Point mutations in a minibinder against a Streptomyces acyl carrier protein

The binder covered a largely helical surface of an acyl carrier protein from an unclassified Streptomyces, where leucine, serine and tyrosine side chains lay among positively charged ones. All structures and binding effects were computed rather than measured, and may be mistaken.

Target sequence, possibly one domain of the protein: MTVQEDQQVHPAQPAQTAVPVPPVQSVADVRVVEQQLCELFAEVLGLPDIDPQDSFFDLGGHSLLASRLVRSVSTRYGVKVPLRRFYEAPTAAAVAQHLHTA

Starting 65-residue binder: NSKSKELMERLKQLIEEYKELKEWLKDLEEEGKENTEEYKRLKRIIKEWLKAIEKEYRALIRALQ

A model of the two together, with the target as the first chain:
Amino acid sequence: MTVQEDQQVHPAQPAQTAVPVPPVQSVADVRVVEQQLCELFAEVLGLPDIDPQDSFFDLGGHSLLASRLVRSVSTRYGVKVPLRRFYEAPTAAAVAQHLHTA
Amino acid sequence: NSKSKELMERLKQLIEEYKELKEWLKDLEEEGKENTEEYKRLKRIIKEWLKAIEKEYRALIRALQ
């Protein structure tokens, strides 16, 4: 009588191989929005490119320029970005996260 | 007139933002933070907004002439 390997009934792997990954549109929307915001930051600041974690104010932004940015974001995405929230976290990544959770 | 519509929208945005800044200032007052650098900076920012609102209003009046 042959002793069988006892592994066959324990798929310990995460269900990731079950193919329905998280909605790709939801994840892609956040990363797409983040890249779009990087482009908008760069345009408003007159820079060729910026990192999603770069501070708007460290890159040379000032208070009234922040007004122009926030208005552009609100118009493009239809979601209000309060100025206080922007001043507390003035990065493309933070704005993208706000738009995702609003 | 597209120039005057653009100026009106910028003015409207500045006024709404001014209201937000005043609410932020009020929140800091209620938290007892009037002697902080955050509060002093916010007051300077509010003065900048008032100047910008005045400038945009004057530009709008000129565009409507």

Each candidate carried one mutation in the running best, initially the starting design.

The first candidate, I45K, changed an isoleucine in the binder's second helix that packed on target Y87. The complex was predicted to form less readily. Lysine still lay against Y87, but a flexible, charged side chain probably suited the ring less well than a compact hydrophobic one.

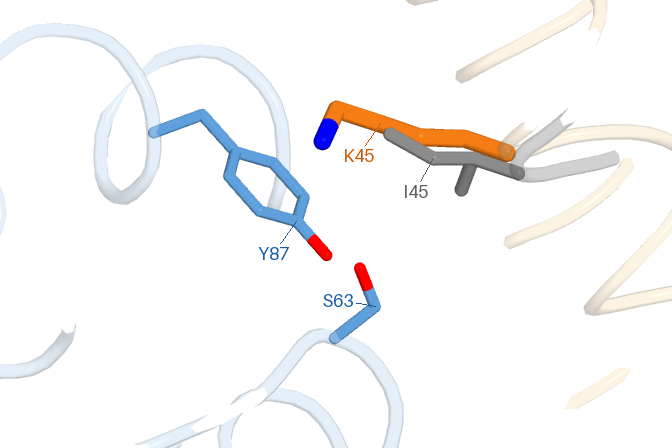
I45K near target S63 and Y87, with the old side chain in gray, the new one in orange and target residues in blue. Only one of the repeated predictions is pictured each time, with dashes for its possible hydrogen bonds; only those that persist from model to model count as bonds in the text.

L28P replaced a first-helix leucine that only grazed target R84. The mutation was predicted to be strongly affinity-reducing. No reliable bound arrangement emerged, and with so little direct contact at stake, the likely cause was proline disrupting the helix.

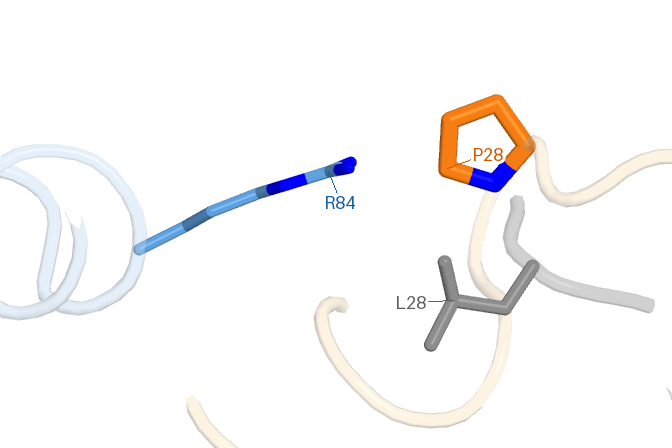
L28P laid onto the earlier design's pose, near target R84.

D27R reversed the charge of a first-helix aspartate that formed a salt bridge with target R84. Predicted affinity decreased sharply. The variant could not be placed with confidence, plausibly because an attraction to R84 had become a repulsion.

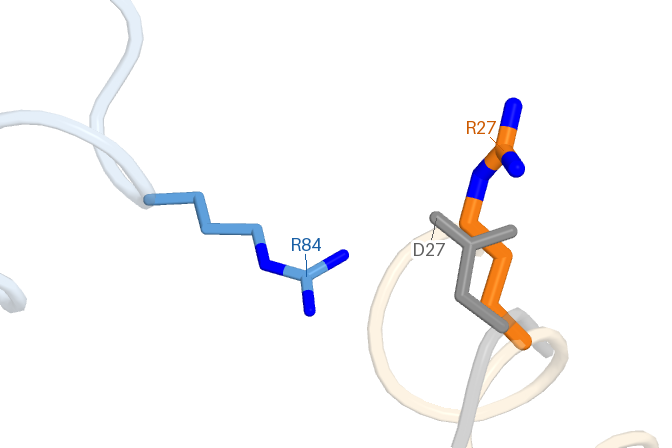
D27R beside target R84.

E17V changed a first-helix glutamate that hydrogen-bonded to target S67 and packed on S67 and L83. In predicted binding, the advantage went to the running best. The variant's position was uncertain. Valine cannot make that hydrogen bond and favors helices less, and either could have mattered.

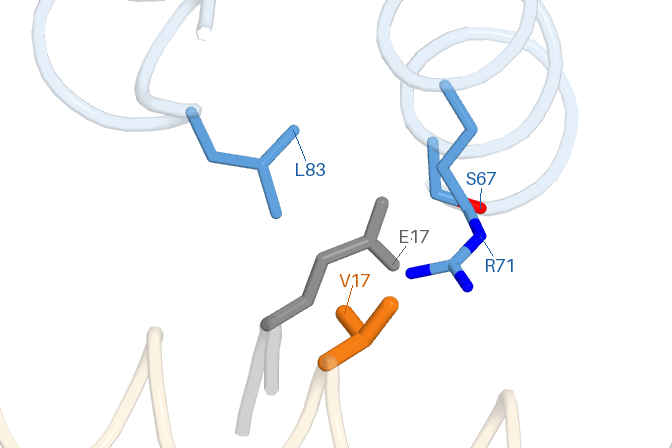
E17V among target S67, R71 and L83.

E48Y replaced the second-helix glutamate that hydrogen-bonded to target S63. If tested, this candidate was expected to come out far behind the running best. It had no dependable binding geometry, perhaps because the bulky ring could not present its hydroxyl where the carboxylate had met the serine.

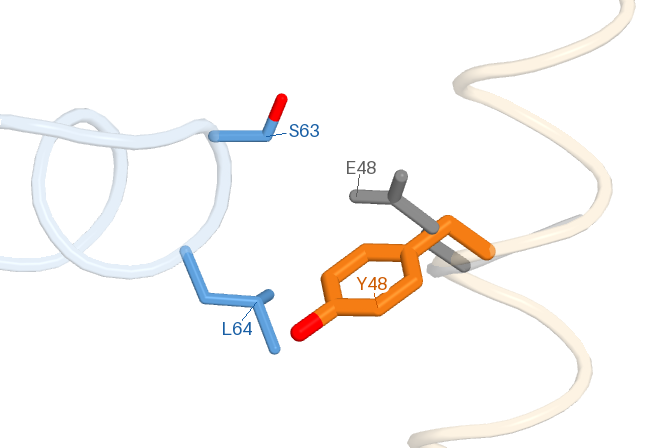
E48Y beside target S63 and L64.

W24F shrank a first-helix tryptophan that packed on target R84 and Y87. The computed verdict was much worse binding. Although the residue remained aromatic, no convincing complex was found, suggesting that the broader indole ring was needed to cover the arginine and tyrosine.

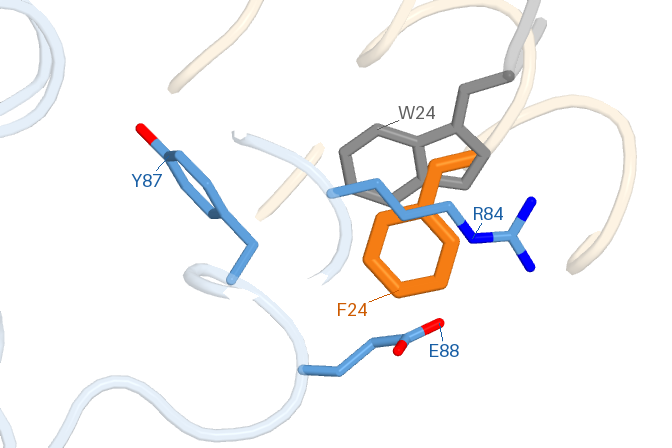
W24F near target R84, Y87 and E88.

E48L put leucine in place of the glutamate bonded to target S63. The complex was predicted to form far less readily, and its geometry was unresolved. Since leucine and tyrosine both fared badly, the loss of the carboxylate seemed a better explanation than bulk alone.

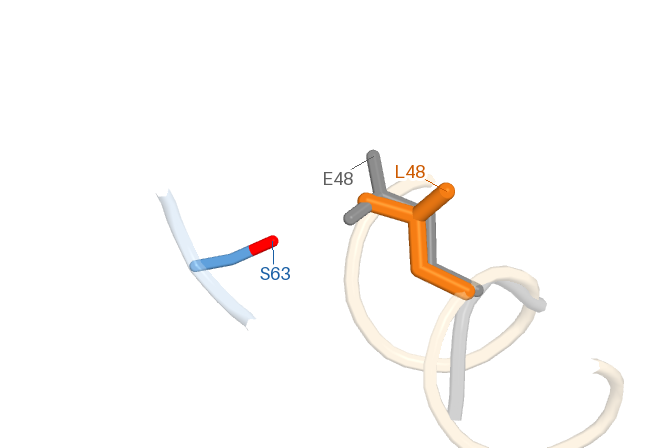
E48L laid onto the earlier design's pose, near target S63.

E20P changed a first-helix glutamate that formed a salt bridge with K80, in a target loop, and a hydrogen bond to the backbone of L83. The prediction classed it as strongly affinity-reducing. No trustworthy pose remained. Proline could supply neither interaction and probably distorted the helix as well.

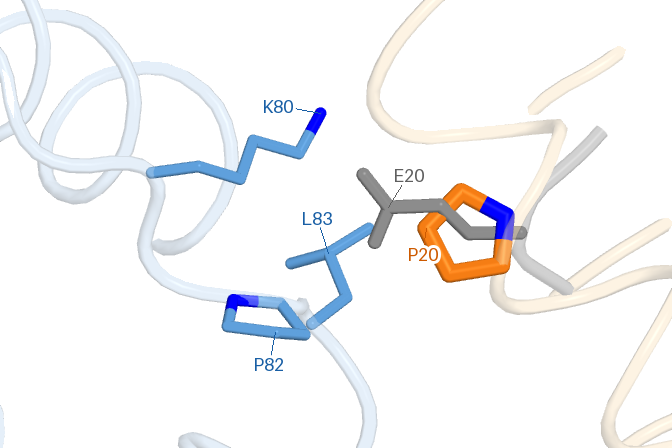
E20P laid onto the earlier design's pose, near target K80, P82 and L83.

E17K placed a positive charge where the binder's glutamate had touched target S67 and L83. Predicted affinity fell steeply, and the variant found no clear placement. Like valine, lysine lacked the carboxylate, and repulsion from nearby target R71 may explain its larger penalty.

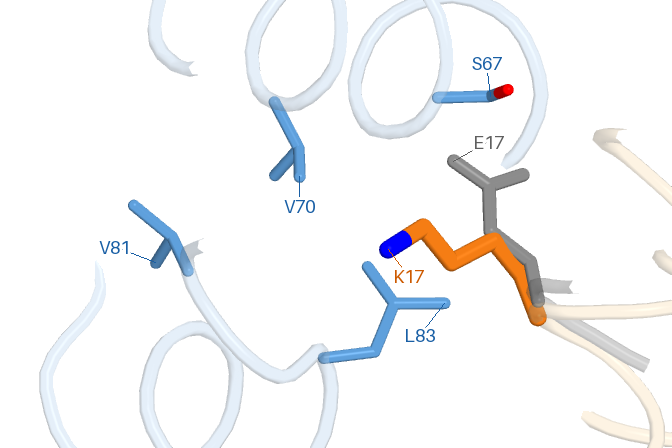
E17K among target S67, V70, V81 and L83.

E20W substituted tryptophan for the glutamate that engaged target K80 and the L83 backbone. The modelled comparison favored the running best by a wide margin. The binding mode was again uncertain. Tryptophan is far more compatible with a helix than proline, so the missing acidic group was the likely common cause.

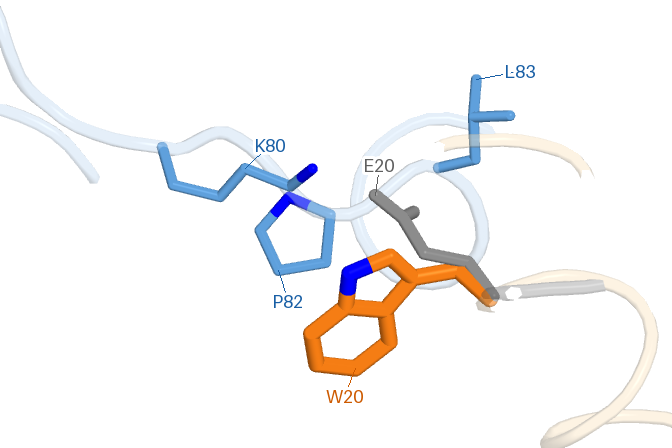
E20W laid onto the earlier design's pose, near target K80, P82 and L83.

W49H replaced a second-helix tryptophan that packed on target S63, L64 and S67. This candidate was expected to come out ahead if tested, and it became the running best. Histidine packed on S63, and an unfavorable approach between binder E38 and target E88 disappeared. A smaller, more polar ring may have suited the serines and let the binder settle differently.

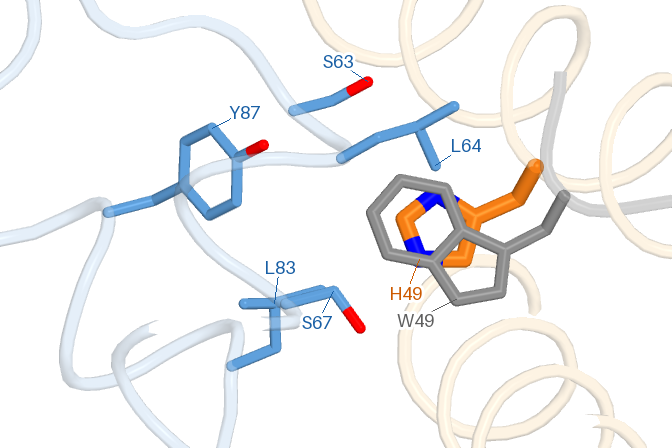
W49H among target S63, L64, S67, L83 and Y87.

L21M, made with H49 in place, changed a first-helix leucine that packed on target L83. The prediction called for weaker binding. Methionine still touched L83, but binder E20 lost its hydrogen bond to the L83 backbone and binder E38 again approached target E88. The more flexible side chain may have held the helix less precisely.

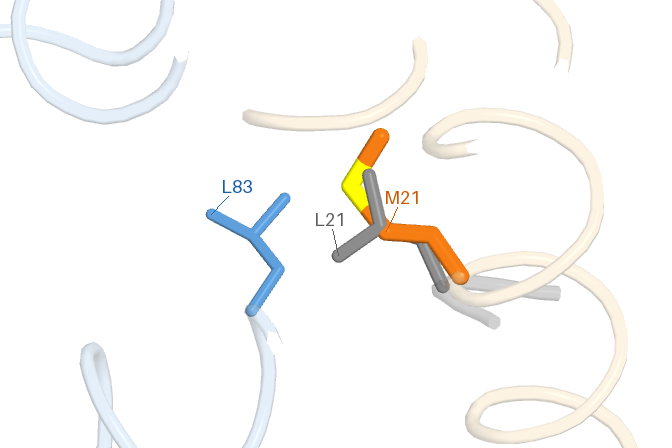
L21M beside target L83.

R41W replaced a second-helix arginine that rested on target Y87. The complex was expected to form less readily. Tryptophan also packed on Y87, so the contacts did not explain the decline.

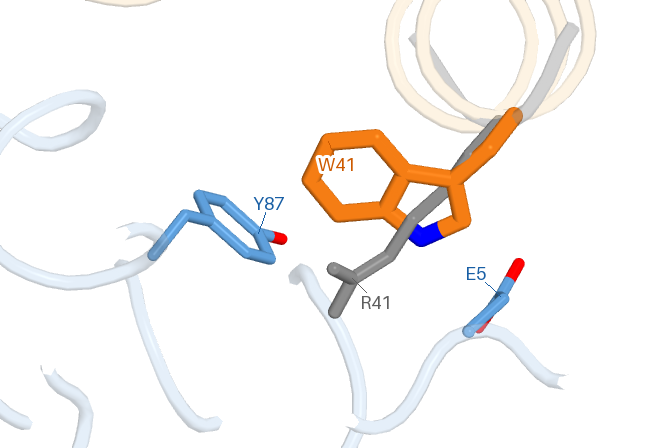
R41W near target E5 and Y87, with the old binder laid onto the new pose.

L21F put an aromatic ring in place of the leucine against target L83. The mutation was predicted to be strongly affinity-enhancing and joined W49H in the running best. Phenylalanine reached both L83 and Y87, and binder E20 began to pack on L83, although binder Q13 and E17 lost hydrogen bonds to target S67. The rigid ring probably filled the hydrophobic space more completely than leucine or methionine, outweighing those losses.

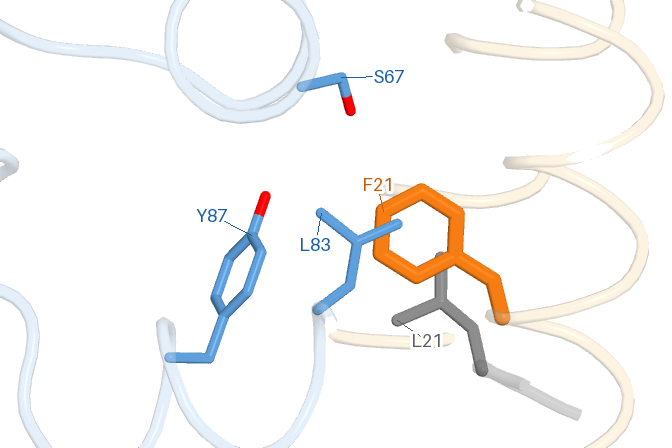
L21F among target S67, L83 and Y87.

W24P replaced the tryptophan lying on target R84 and Y87. Computed affinity dropped greatly, and no credible docked structure resulted. As with phenylalanine, the loss of the indole surface was a likely cause, here compounded by proline's strain on the helix.

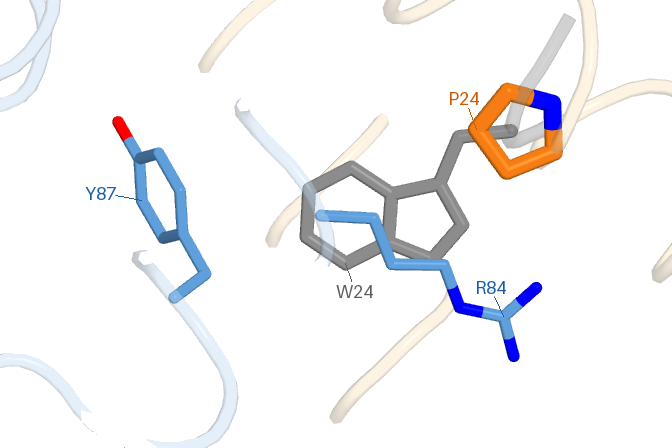
W24P laid onto the earlier design's pose, near target R84 and Y87.

Q13N shortened a first-helix glutamine that packed on target R71. In predicted binding, the advantage went to the variant, which became the running best with N13, F21 and H49. Asparagine packed on R71 too, leaving no evident reason for the gain in the contacts.

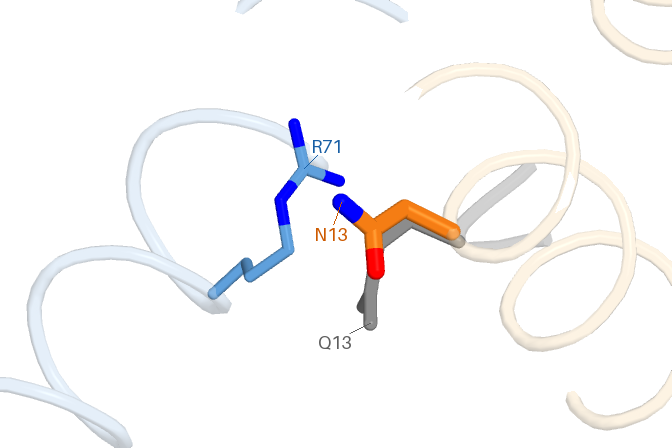
Q13N beside target R71.

E31A trimmed a first-helix glutamate that made only glancing contact with target R84. If tested, it was expected to come out about level with the running best, and it was not carried forward. Alanine made no lasting contact with the target, suggesting that this peripheral position contributed little.

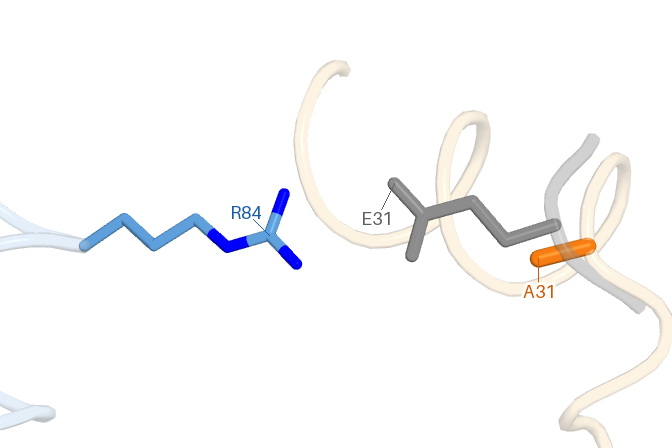
E31A near target R84.

E20Y replaced the glutamate that paired with target K80, bonded to the L83 backbone and now also packed on L83. The computed call was far worse binding. Tyrosine packed on L83 and R84 and hydrogen-bonded to the R84 backbone, while binder R41 gained contact with target F57. These additions apparently could not make up for the glutamate's salt bridge and original hydrogen bond, consistent with the proline and tryptophan results.

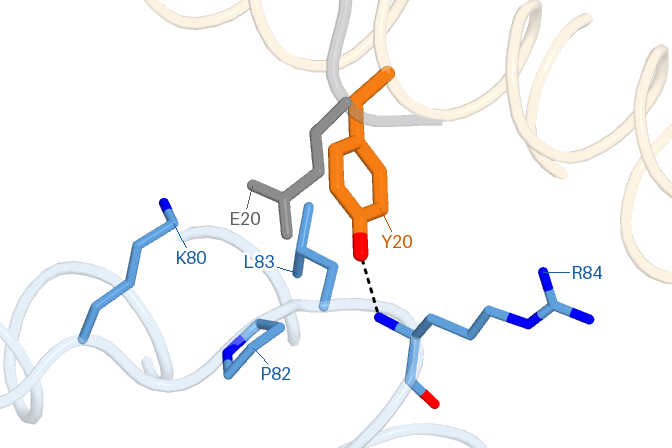
E20Y among target K80, P82, L83 and R84.

A52Y enlarged a second-helix alanine that packed on target L64. The complex was predicted to form much less readily. Tyrosine still touched L64, but binder E48 lost its bond to S63, binder H49 lost its packing on S63 and L64, and binder E38 again neared target E88. The large ring probably wedged the helix away from the surface.

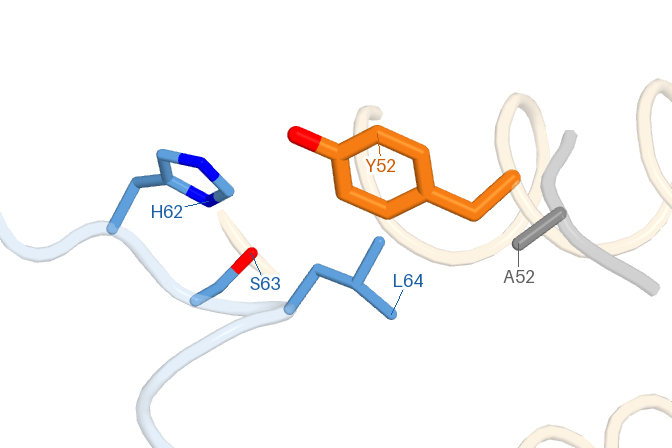
A52Y near target H62, S63 and L64.

The best design overall combined W49H, L21F and Q13N. It had a confidently modelled interface and was predicted to bind far better than the starting design.

Final sequence: NSKSKELMERLKNLIEEYKEFKEWLKDLEEEGKENTEEYKRLKRIIKEHLKAIEKEYRALIRALQ

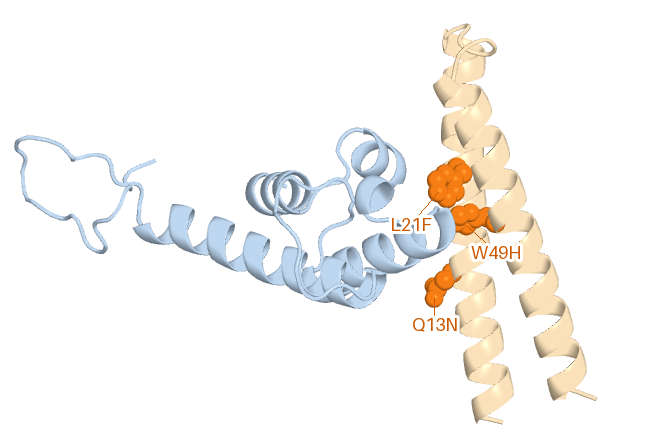
The final complex, with the target in pale blue, the binder in pale orange and the side chains that differ from the start as orange spheres.

Against this target, the predictions favored an aromatic core flanked by acidic residues. Binder F21 covered target L83 and Y87, while W24 lay on R84 and Y87 and was not adequately replaced even by phenylalanine. Around Y87, isoleucine was preferred to lysine at binder position 45, and arginine to tryptophan at 41.

Glutamate was favored at binder position 20, for target K80 and the L83 backbone; at 48, for S63; and at 17, which in the final model formed a salt bridge with R71. Asparagine at 13 was preferred to glutamine beside that same arginine. In the final model, target R84 paired with binder E38 rather than D27. Near target S63, L64 and S67, modest size was favored: histidine at 49, which ultimately hydrogen-bonded to S67, and alanine at 52.

The predictions argued against proline within the first helix, positive charge at binder positions 17 and 27, hydrophobic replacements for the glutamates at 17, 20 and 48, and a bulky residue at 52.